# Reviewing a helical minibinder for GF415_03890

A phenylalanine sits beside a methionine in a proline-rich loop of the archaeal protein GF415_03890, our target, forming a greasy patch with charged residues nearby. All structures and binding effects described here are computed, not measured.

Target sequence: MKLKKEEGQDLIKAAREAINYYFEHREIPSLLKGVDLDKYQEPRGVFVTLKLSGQLRGCIGVPLPMFPLGKAVVKSAIGAAFEDYRFPPLSKEEFEEAEIEVSVLSVPEKIEVSSESEYPERIKIGRDGLIVKYGGQTGLLLPQVPVEEGWGTREYLEQLCLKAGLPKDAWKRPGAVIEAFQAQIFEERK

Starting binder: RDYIREMKEEGKRLFKEVKRRYKDIEPLLNEFREIFQRFKDNPDDEDLLFDFAVYLFQLQRLLRQ

Predicted starting complex, target first:
């Protein structure tokens, strides 16, 4: 179920409050003063992105709906600030200038097809993240990946299979399952 | 559960691939091993499962081209 704009702003507020709490206490908060996390108990995938002057400064999250959304936002925000291996821990000066983005993922749903030739028509580049499952192997690609790489839908499916350690044509095989999910992106306003 | 089993298998595969491709990331691999071991010792701990999921994502991202 899609979140309302107000709920997205709640989650951004939760992310900012969580990082601030971590600066002060070096602990992950279980409760927030500005956001009631009990409102966000549905398990969802989520990513928190920090941008500094429009540039990526950290991005951490979990793609699968295994954790209550509110708690996942709190932990992902702290992760994006302090535990992204690509960046040093966020400084307080950076935090004051940083902008927060929260990306909430839908629960993945199987793409139902009569034949595998329907998959390319059912998948939209830039909209859909994908999961492949076959022979006990699984792979996942986020919706932005094929846009960033310049892939069409067939290449997207092939790369998804390769990500899972599968032959690039595994998505065509009987027993292959493709799931799709989408992202709602909420951006902090200045 | 299905997600947990799938994550464990993907983690093993990605770990082998990252180790094969990159020689200078031993600290990240050591953190992953430690988190995975702690999760195995405490399988009901949701915080450890979250940490494992995050490190799995970071390994996937490292292998991303």
């Amino acid at each position: 179920m899609k979140l309302k704009k107000e709920e997205g702003q709640d989650l951004i507020k939760a992310a900012r409050e969580a990082i601030n709490y971590y600066f002060e206490h070096r602990e992950i908060p279980s409760l927030l003063k500005g956001v009631d996390l009990d409102k966000y108990q549905e398990p969802r995938g989520v990513f928190v992105t920090l941008k500094l002057s429009g540039q990526l400064r950290g991005c951490i999250g979990v793609p699968l709906p295994m954790f209550p959304l509110g708690k996942a936002v709190v932990k992902s925000a702290i992760g994006a600030a302090f535990e992204d291996y690509r960046f040093p821990p966020l400084s307080k000066e950076e935090f004051e200038e940083a902008e927060i983005e929260v990306s909430v993922l839908s629960v993945p749903e199987k793409i139902e097809v009569s034949s595998e030739s329907e998959y390319p028509e059912r998948i939209k580049i830039g909209r859909d993240g994908l999961i492949v499952k076959y022979g006990g192997q699984t792979g996942l690609l986020l919706p932005q990946v094929p846009v960033e790489e310049g892939w069409g839908t067939r290449e997207y499916l092939e790369q998804l299979c390769l990500k899972a350690g599968l032959p690039k044509d595994a998505w065509k095989r009987p027993g292959a399952v493709i799931e799709a999910f989408q992202a709602q992106i909420f951006e902090e306003r200045k | 559960r299905d997600y947990i089993r799938e994550m464990k298998e993907e983690g093993k595969r990605l770990f082998k691939e990252v180790k094969r491709r990159y020689k200078d990331i031993e600290p990240l691999l050591n953190e992953f091993r430690e988190i995975f071991q702690r999760f195995k010792d405490n399988p009901d701990d949701e915080d450890l499962l979250f940490d494992f999921a995050v490190y799995l994502f970071q390994l996937q991202r490292l292998l991303r081209q």

The binder has 65 residues in three helices. Helix 1 meets the target's Leu64, Met66 and Lys133, while helix 3 runs from its Phe67 toward Tyr85. Each variant is compared with the template, the best design so far. Swaps always refer to binder residues.

## 1. Glu6Asp/Met7Ile/Ile25Ala

For the Glu6Asp/Met7Ile/Ile25Ala variant, binding probably improves. In helix 1, the shorter Asp6 keeps the salt bridge to target Lys133 but sheds packing, and Ile7 holds target Met66 while releasing Leu64. Position 25 lies in a loop without steady contact. These contacts do not explain the gain. The variant becomes the template.

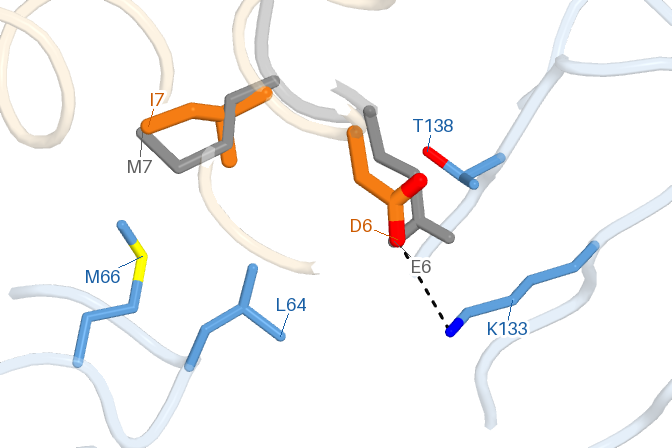
Glu6Asp/Met7Ile near target Leu64, Met66, Lys133 and Thr138, with old side chains gray, new ones orange and target residues blue. Only one of the repeated predictions is pictured each time, with dashes for its possible hydrogen bonds; a bond that most other predictions lack is treated as absent in the text.

## 2. Leu49Tyr/Gln58His/Arg61Ile

Here Leu49Tyr/Gln58His/Arg61Ile lowers predicted binding sharply. In the template's helix 3, Leu49 rests on target Met66 and Phe67, Gln58 hydrogen-bonds to the target's backbone at Glu83 and Tyr85, and Arg61 pairs with its Asp84. The variant cannot be placed reliably, so its contacts are unknown. The template stands.

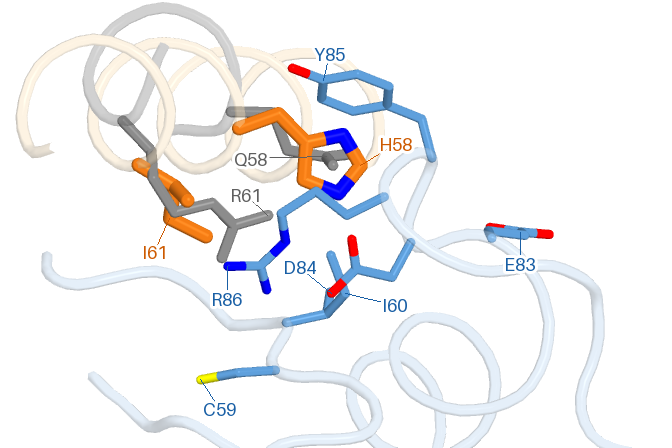
Gln58His/Arg61Ile near target Cys59, Ile60, Glu83, Asp84, Tyr85 and Arg86.

## 3. Asn42Asp/Ala53Ser

In terms of predicted binding, Asn42Asp/Ala53Ser is an improvement over the template. Ser53 in helix 3 adds a hydroxyl yet sits against target Val62 and Phe67 as alanine did. Loop position 42 makes no lasting contact either way, leaving the gain unexplained. Both swaps carry forward.

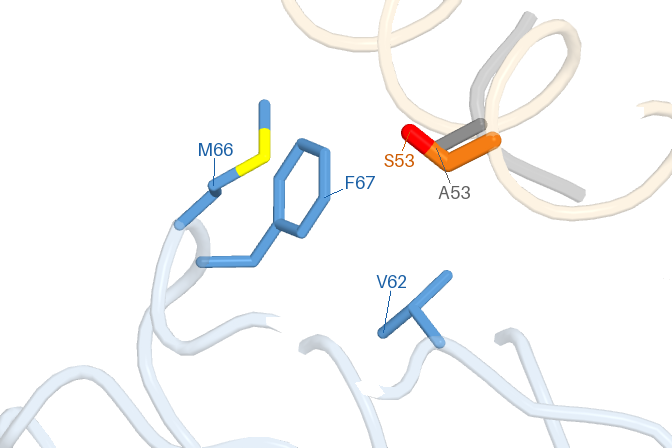
Ala53Ser beside target Val62, Met66 and Phe67.

## 4. Arg13Glu/Leu49Asn/Gln65Met

With Arg13Glu/Leu49Asn/Gln65Met, binding probably deteriorates. Arg13 in helix 1 hydrogen-bonds to the target's backbone at Thr138, Lys163 and Ala164. Glutamate cannot donate such bonds and turns to target Gln137. Polar Asn49 loses target Met66, while the binder's last residue only grazes the surface. Either loss could matter, and the swaps are dropped.

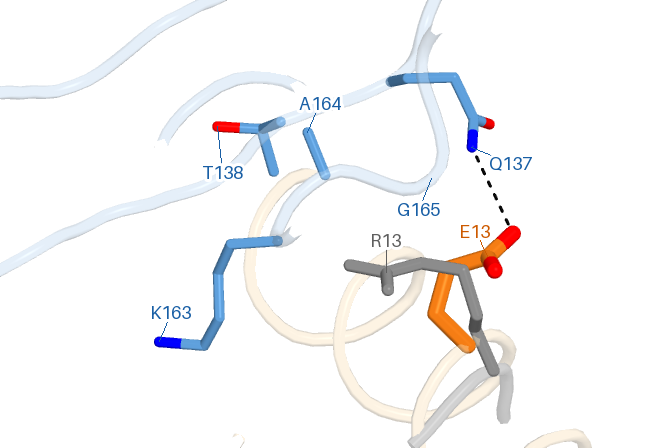
Arg13Glu near target Gln137, Thr138, Lys163 and Ala164.

## 5. Ile35Ala/Val54Ser

Here Ile35Ala/Val54Ser is predicted to raise binding. Position 35 in helix 2 has no steady target contact. Val54 in helix 3 leans on target Ile60, which serine only brushes. Meanwhile binder Phe50 reaches target Ser76, and binder Asp51 pairs with target Lys75. Smaller side chains may let the helix settle differently. This becomes the template.

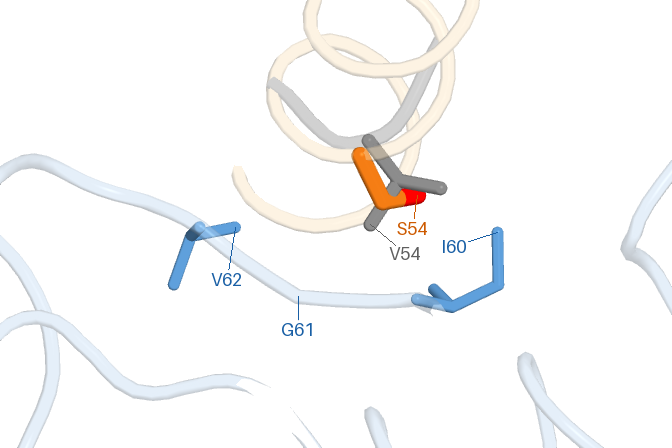
Val54Ser beside target Ile60, Gly61 and Val62.

## 6. Glu9Ser/Glu10Met/Arg13Glu

For predicted binding, Glu9Ser/Glu10Met/Arg13Glu is a step backward. Replacing helix 1 glutamates that hardly reach the target, Ser9 bonds to the backbone of target Thr138 and Met10 packs against Thr138 and Leu140. Glu13 still lies on target Ala164 and Gly165 but lacks arginine's hydrogen bonds, and binder Asp51 loses its salt bridge. The additions apparently fail to compensate, so nothing is kept.

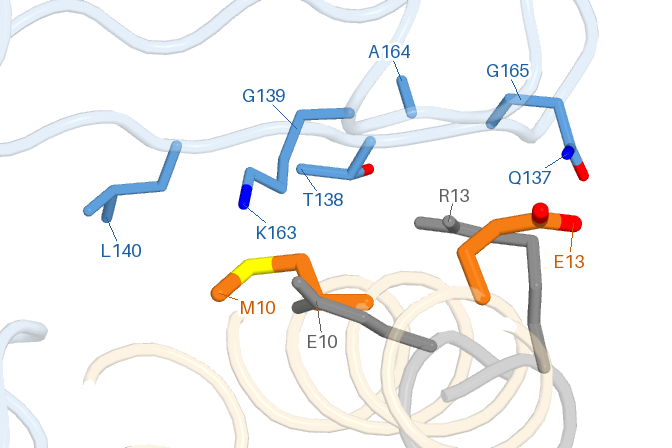
Arg13Glu and Glu10Met near target Thr138, Leu140, Ala164 and Gly165.

## 7. Glu10Met/Leu49Ala

For the Glu10Met/Leu49Ala variant, binding probably weakens. Met10 again packs on target Thr138, while Ala49 keeps target Phe67 but falls short of Met66. Asparagine lost the same contact, suggesting that leucine's hydrophobic reach is useful, though Met10 may also be a burden. The template is unchanged.

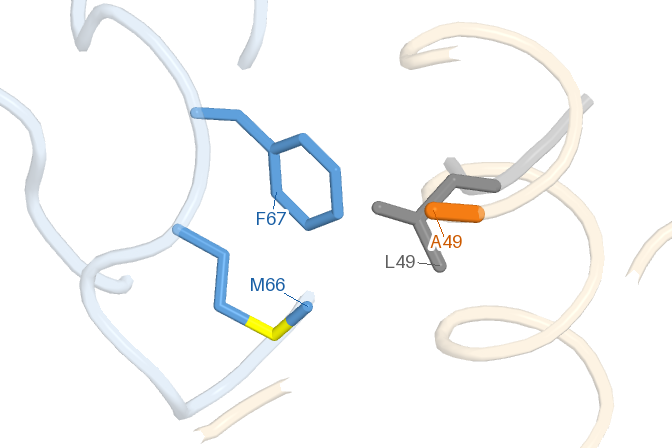
Leu49Ala against target Met66 and Phe67.

## 8. Glu9Ser/Phe15Met

Here Glu9Ser/Phe15Met keeps predicted binding about steady. Like glutamate, Ser9 merely skims the target near Gly136, and position 15 in helix 1 makes no steady contact. Both positions seem tolerant of these swaps, but neither swap is adopted.

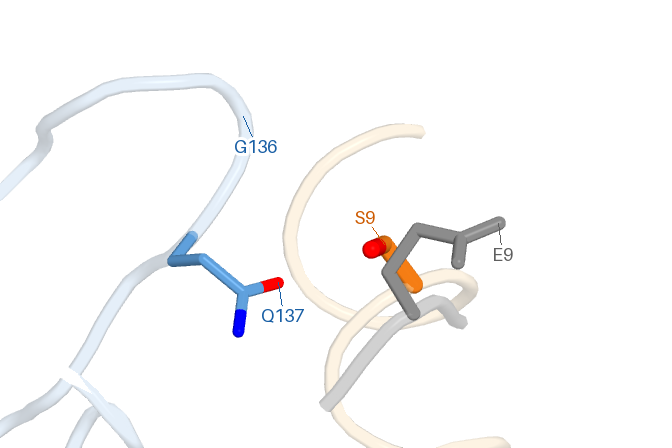
Glu9Ser near target Gly136 and Gln137.

## 9. Leu28Gly/Phe57Val

In predicted binding, Leu28Gly/Phe57Val falls behind the template. Glycine gives up most of Leu28's packing on target Tyr85 and may loosen helix 2. In helix 3, Val57 still meets target Phe47 and adds Pro63, but has no ring to offer. Binder Arg61 also loses target Asp84. The pair is set aside.

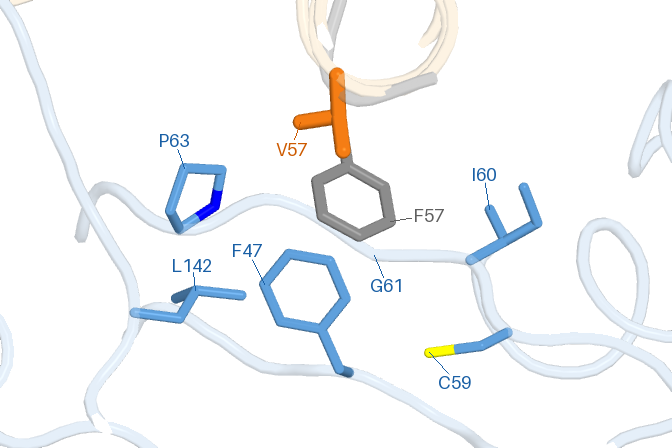
Phe57Val near target Phe47, Ile60, Gly61 and Pro63.

## 10. Arg13Glu/Phe57Ser

With Arg13Glu/Phe57Ser, binding probably declines. Glu13 loses arginine's backbone bonds and scarcely reaches the target. Ser57 stays against target Phe47 and bonds to the backbone of Gly61, perhaps a poor exchange for an aromatic surface. The two effects cannot be separated, and the template stays.

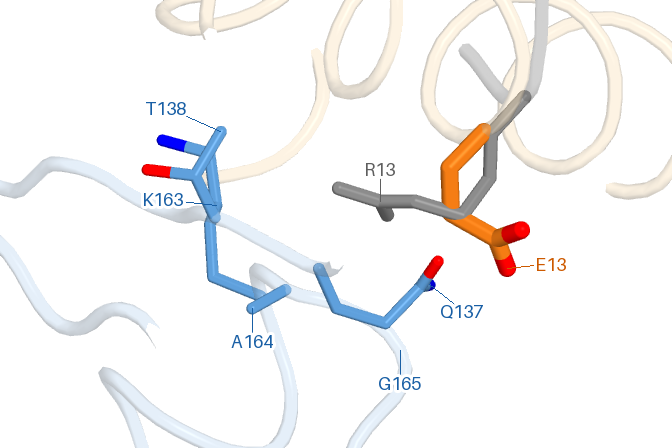
Arg13Glu near target Gln137, Thr138, Lys163 and Ala164.

## 11. Glu10His/Ser53Ile

Here Glu10His/Ser53Ile is expected to lower binding greatly. His10 remains marginal. Ile53 extends serine's contact with target Phe67 to Val62 and Met66, but binder Asp6 loses target Lys133 and binder Arg13 loses part of its hold. A branched side chain may be too bulky here and shift the binder. Both swaps are discarded.

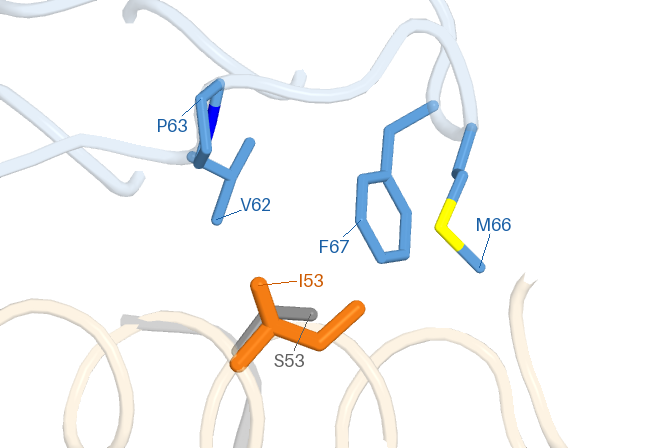
Ser53Ile against target Val62, Met66 and Phe67.

## 12. Glu9Ser/Gln60Asp/Arg61Thr

In terms of predicted binding, Glu9Ser/Gln60Asp/Arg61Thr is neither a clear gain nor a loss. Thr61 keeps packing on target Arg86 but gives up the Asp84 salt bridge and Cys59 backbone bond. Asp60 trades a hydrogen bond to target Lys163 for a salt bridge, and Ser9 bonds to the backbone of target Gly136. These gains, or relief from repulsion with Arg86, may offset the losses. The template remains.

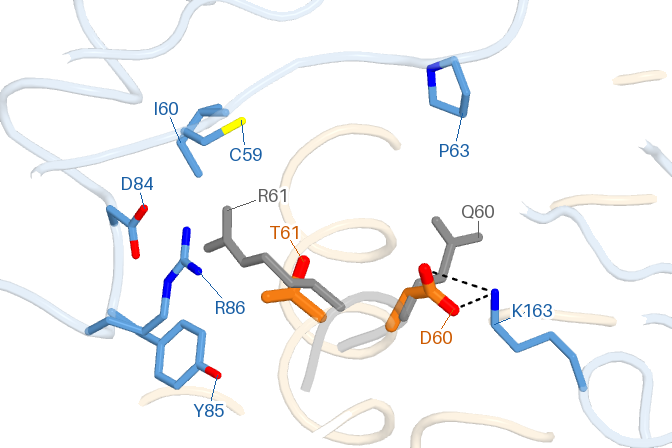
Arg61Thr and Gln60Asp near target Cys59, Asp84, Arg86 and Lys163.

## 13. Phe50Val/Arg61Ile/Arg64Gln

For the Phe50Val/Arg61Ile/Arg64Gln variant, binding probably deteriorates severely. Phe50 in helix 3 nestles among target Val62, Phe67, Ala72, Lys75 and Ser76, whereas valine reaches only Phe67 and Lys75. Gln64 loses target Val145 and the Glu149 salt bridge. Ile61 retains the same contact as the tolerated threonine, which casts some suspicion on the other swaps. None is retained.

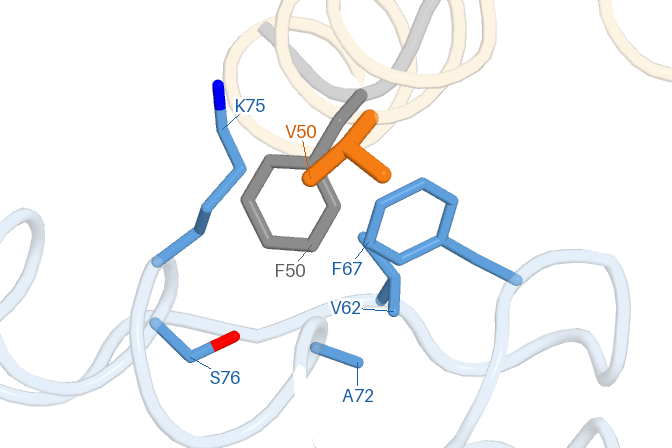
Phe50Val among target Val62, Phe67, Ala72, Lys75 and Ser76.

## 14. Glu10Asp/Leu28Tyr

Here Glu10Asp/Leu28Tyr cuts predicted binding steeply. Tyr28 packs on target Tyr85 as leucine does, and Asp10, like glutamate, just grazes target Thr138. Binder Arg13 loses backbone bonds to target Thr138 and Ala164, but the contacts hardly account for so large a drop. The template holds.

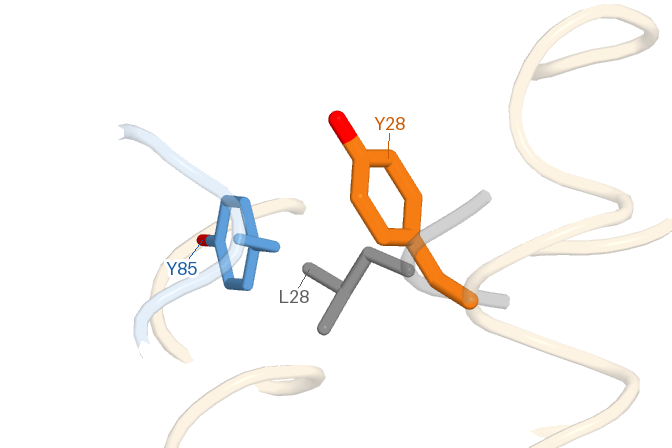
Leu28Tyr beside target Tyr85.

## 15. Leu28Lys/Phe50Ala/Tyr55Val

For predicted binding, Leu28Lys/Phe50Ala/Tyr55Val is a long step backward. It charges the position facing target Tyr85, removes the Phe50 ring and shrinks a helix 3 residue that only brushes target Glu83. No dependable binding arrangement emerges, so lost packing is just a plausible cause. Nothing carries forward.

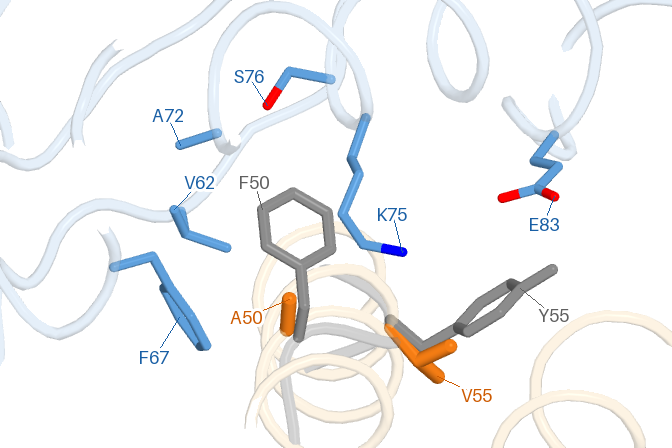
Phe50Ala/Tyr55Val laid onto the template's pose, near target Val62, Phe67, Lys75 and Glu83.

## 16. Glu10Gln/Arg13Gly/Phe50Ala

With Glu10Gln/Arg13Gly/Phe50Ala, binding probably falls a long way. Gln10 gains packing and a backbone bond at target Thr138, but Gly13 makes no steady contact. Ala50, like valine, loses target Val62, Ala72 and Ser76, and binder Asp47 parts from target Lys75. Stripping large side chains from both contacting helices likely outweighs the gain. The variant is dropped.

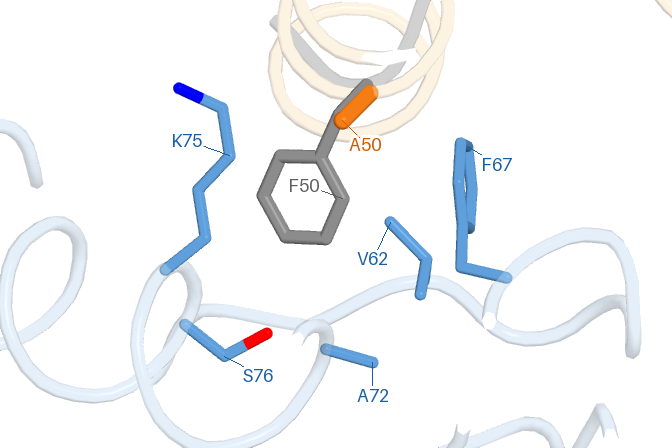
Phe50Ala among target Val62, Phe67, Ala72, Lys75 and Ser76.

## 17. Leu28Arg/Arg61Ile

Here Leu28Arg/Arg61Ile lowers predicted binding drastically. Arg28 still lies against target Tyr85, while Ile61 keeps target Arg86 but loses Cys59 and Asp84. Since Thr61 lost these too at no net cost, the trouble may be charge at position 28, or the lack of Asp60 to compensate. The template is kept.

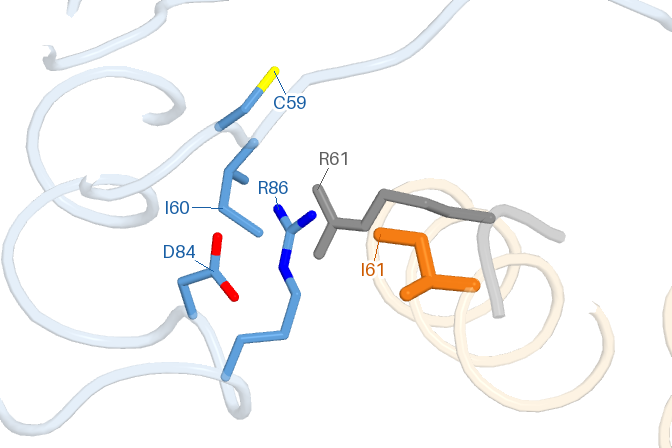
Arg61Ile near target Cys59, Ile60, Asp84 and Arg86.

## 18. Arg13Phe/Phe57Tyr

In predicted binding, Arg13Phe/Phe57Tyr is roughly level with the template. Phe13 gives up the backbone bonds but still covers target Ala164 and Gly165. Tyr57 keeps a ring on target Phe47 and adds Ile60. Arginine's bonds thus look dispensable in this pairing, perhaps because broad packing substitutes. Neither swap is taken up.

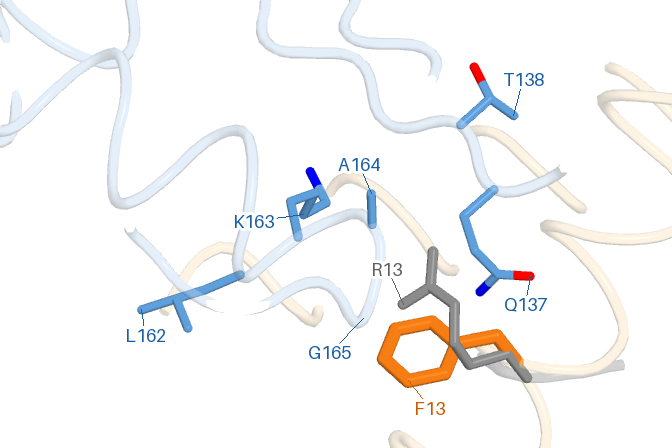
Arg13Phe near target Thr138, Lys163, Ala164 and Gly165.

## What the predictions favor

The best design is variant 5, predicted to bind far better than the start and with a confidently modelled interface. It carries Glu6Asp/Met7Ile/Ile25Ala/Ile35Ala/Asn42Asp/Ala53Ser/Val54Ser.

Final binder: RDYIRDIKEEGKRLFKEVKRRYKDAEPLLNEFREAFQRFKDDPDDEDLLFDFSSYLFQLQRLLRQ

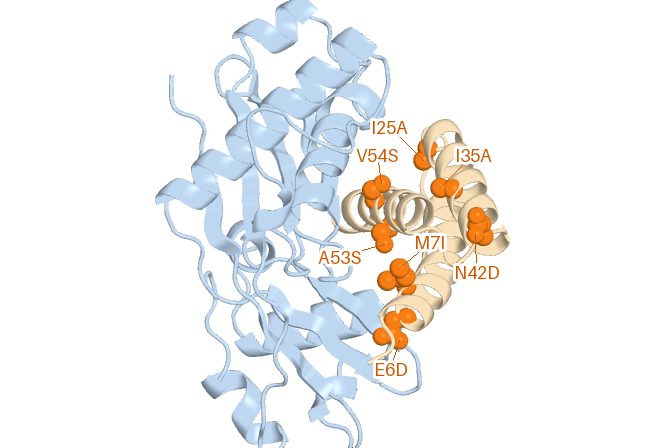
The final complex, with the target pale blue, the binder pale orange and side chains that differ from the start as orange spheres.

No swap is tested alone, so these preferences are inferred. The predictions favor hydrophobic cover for the target's Val62, Met66 and Phe67: phenylalanine at binder position 50, leucine at 49 and isoleucine at 7, with small serines at 53 and 54. They also favor an aromatic ring at binder position 57 against target Phe47, leucine at 28 against target Tyr85, and a large side chain at 13, arginine or possibly phenylalanine, over target Ala164 and Gly165.

Around this core, the best model pairs binder Asp6 with target Lys133, binder Glu46, Asp47 and Asp51 with target Lys71 and Lys75, and binder Arg64 with target Glu149. Binder Gln58 and Arg61 bond to the target's backbone, although threonine can replace Arg61 alongside Asp60 and Ser9.

The predictions argue against shrinking binder positions 49, 50 or 57, adding bulk at 53, putting glutamate or glycine at 13, and using isoleucine at 61. Every variant that replaces binder Leu28 or Glu10 also fares worse, even when it adds contacts.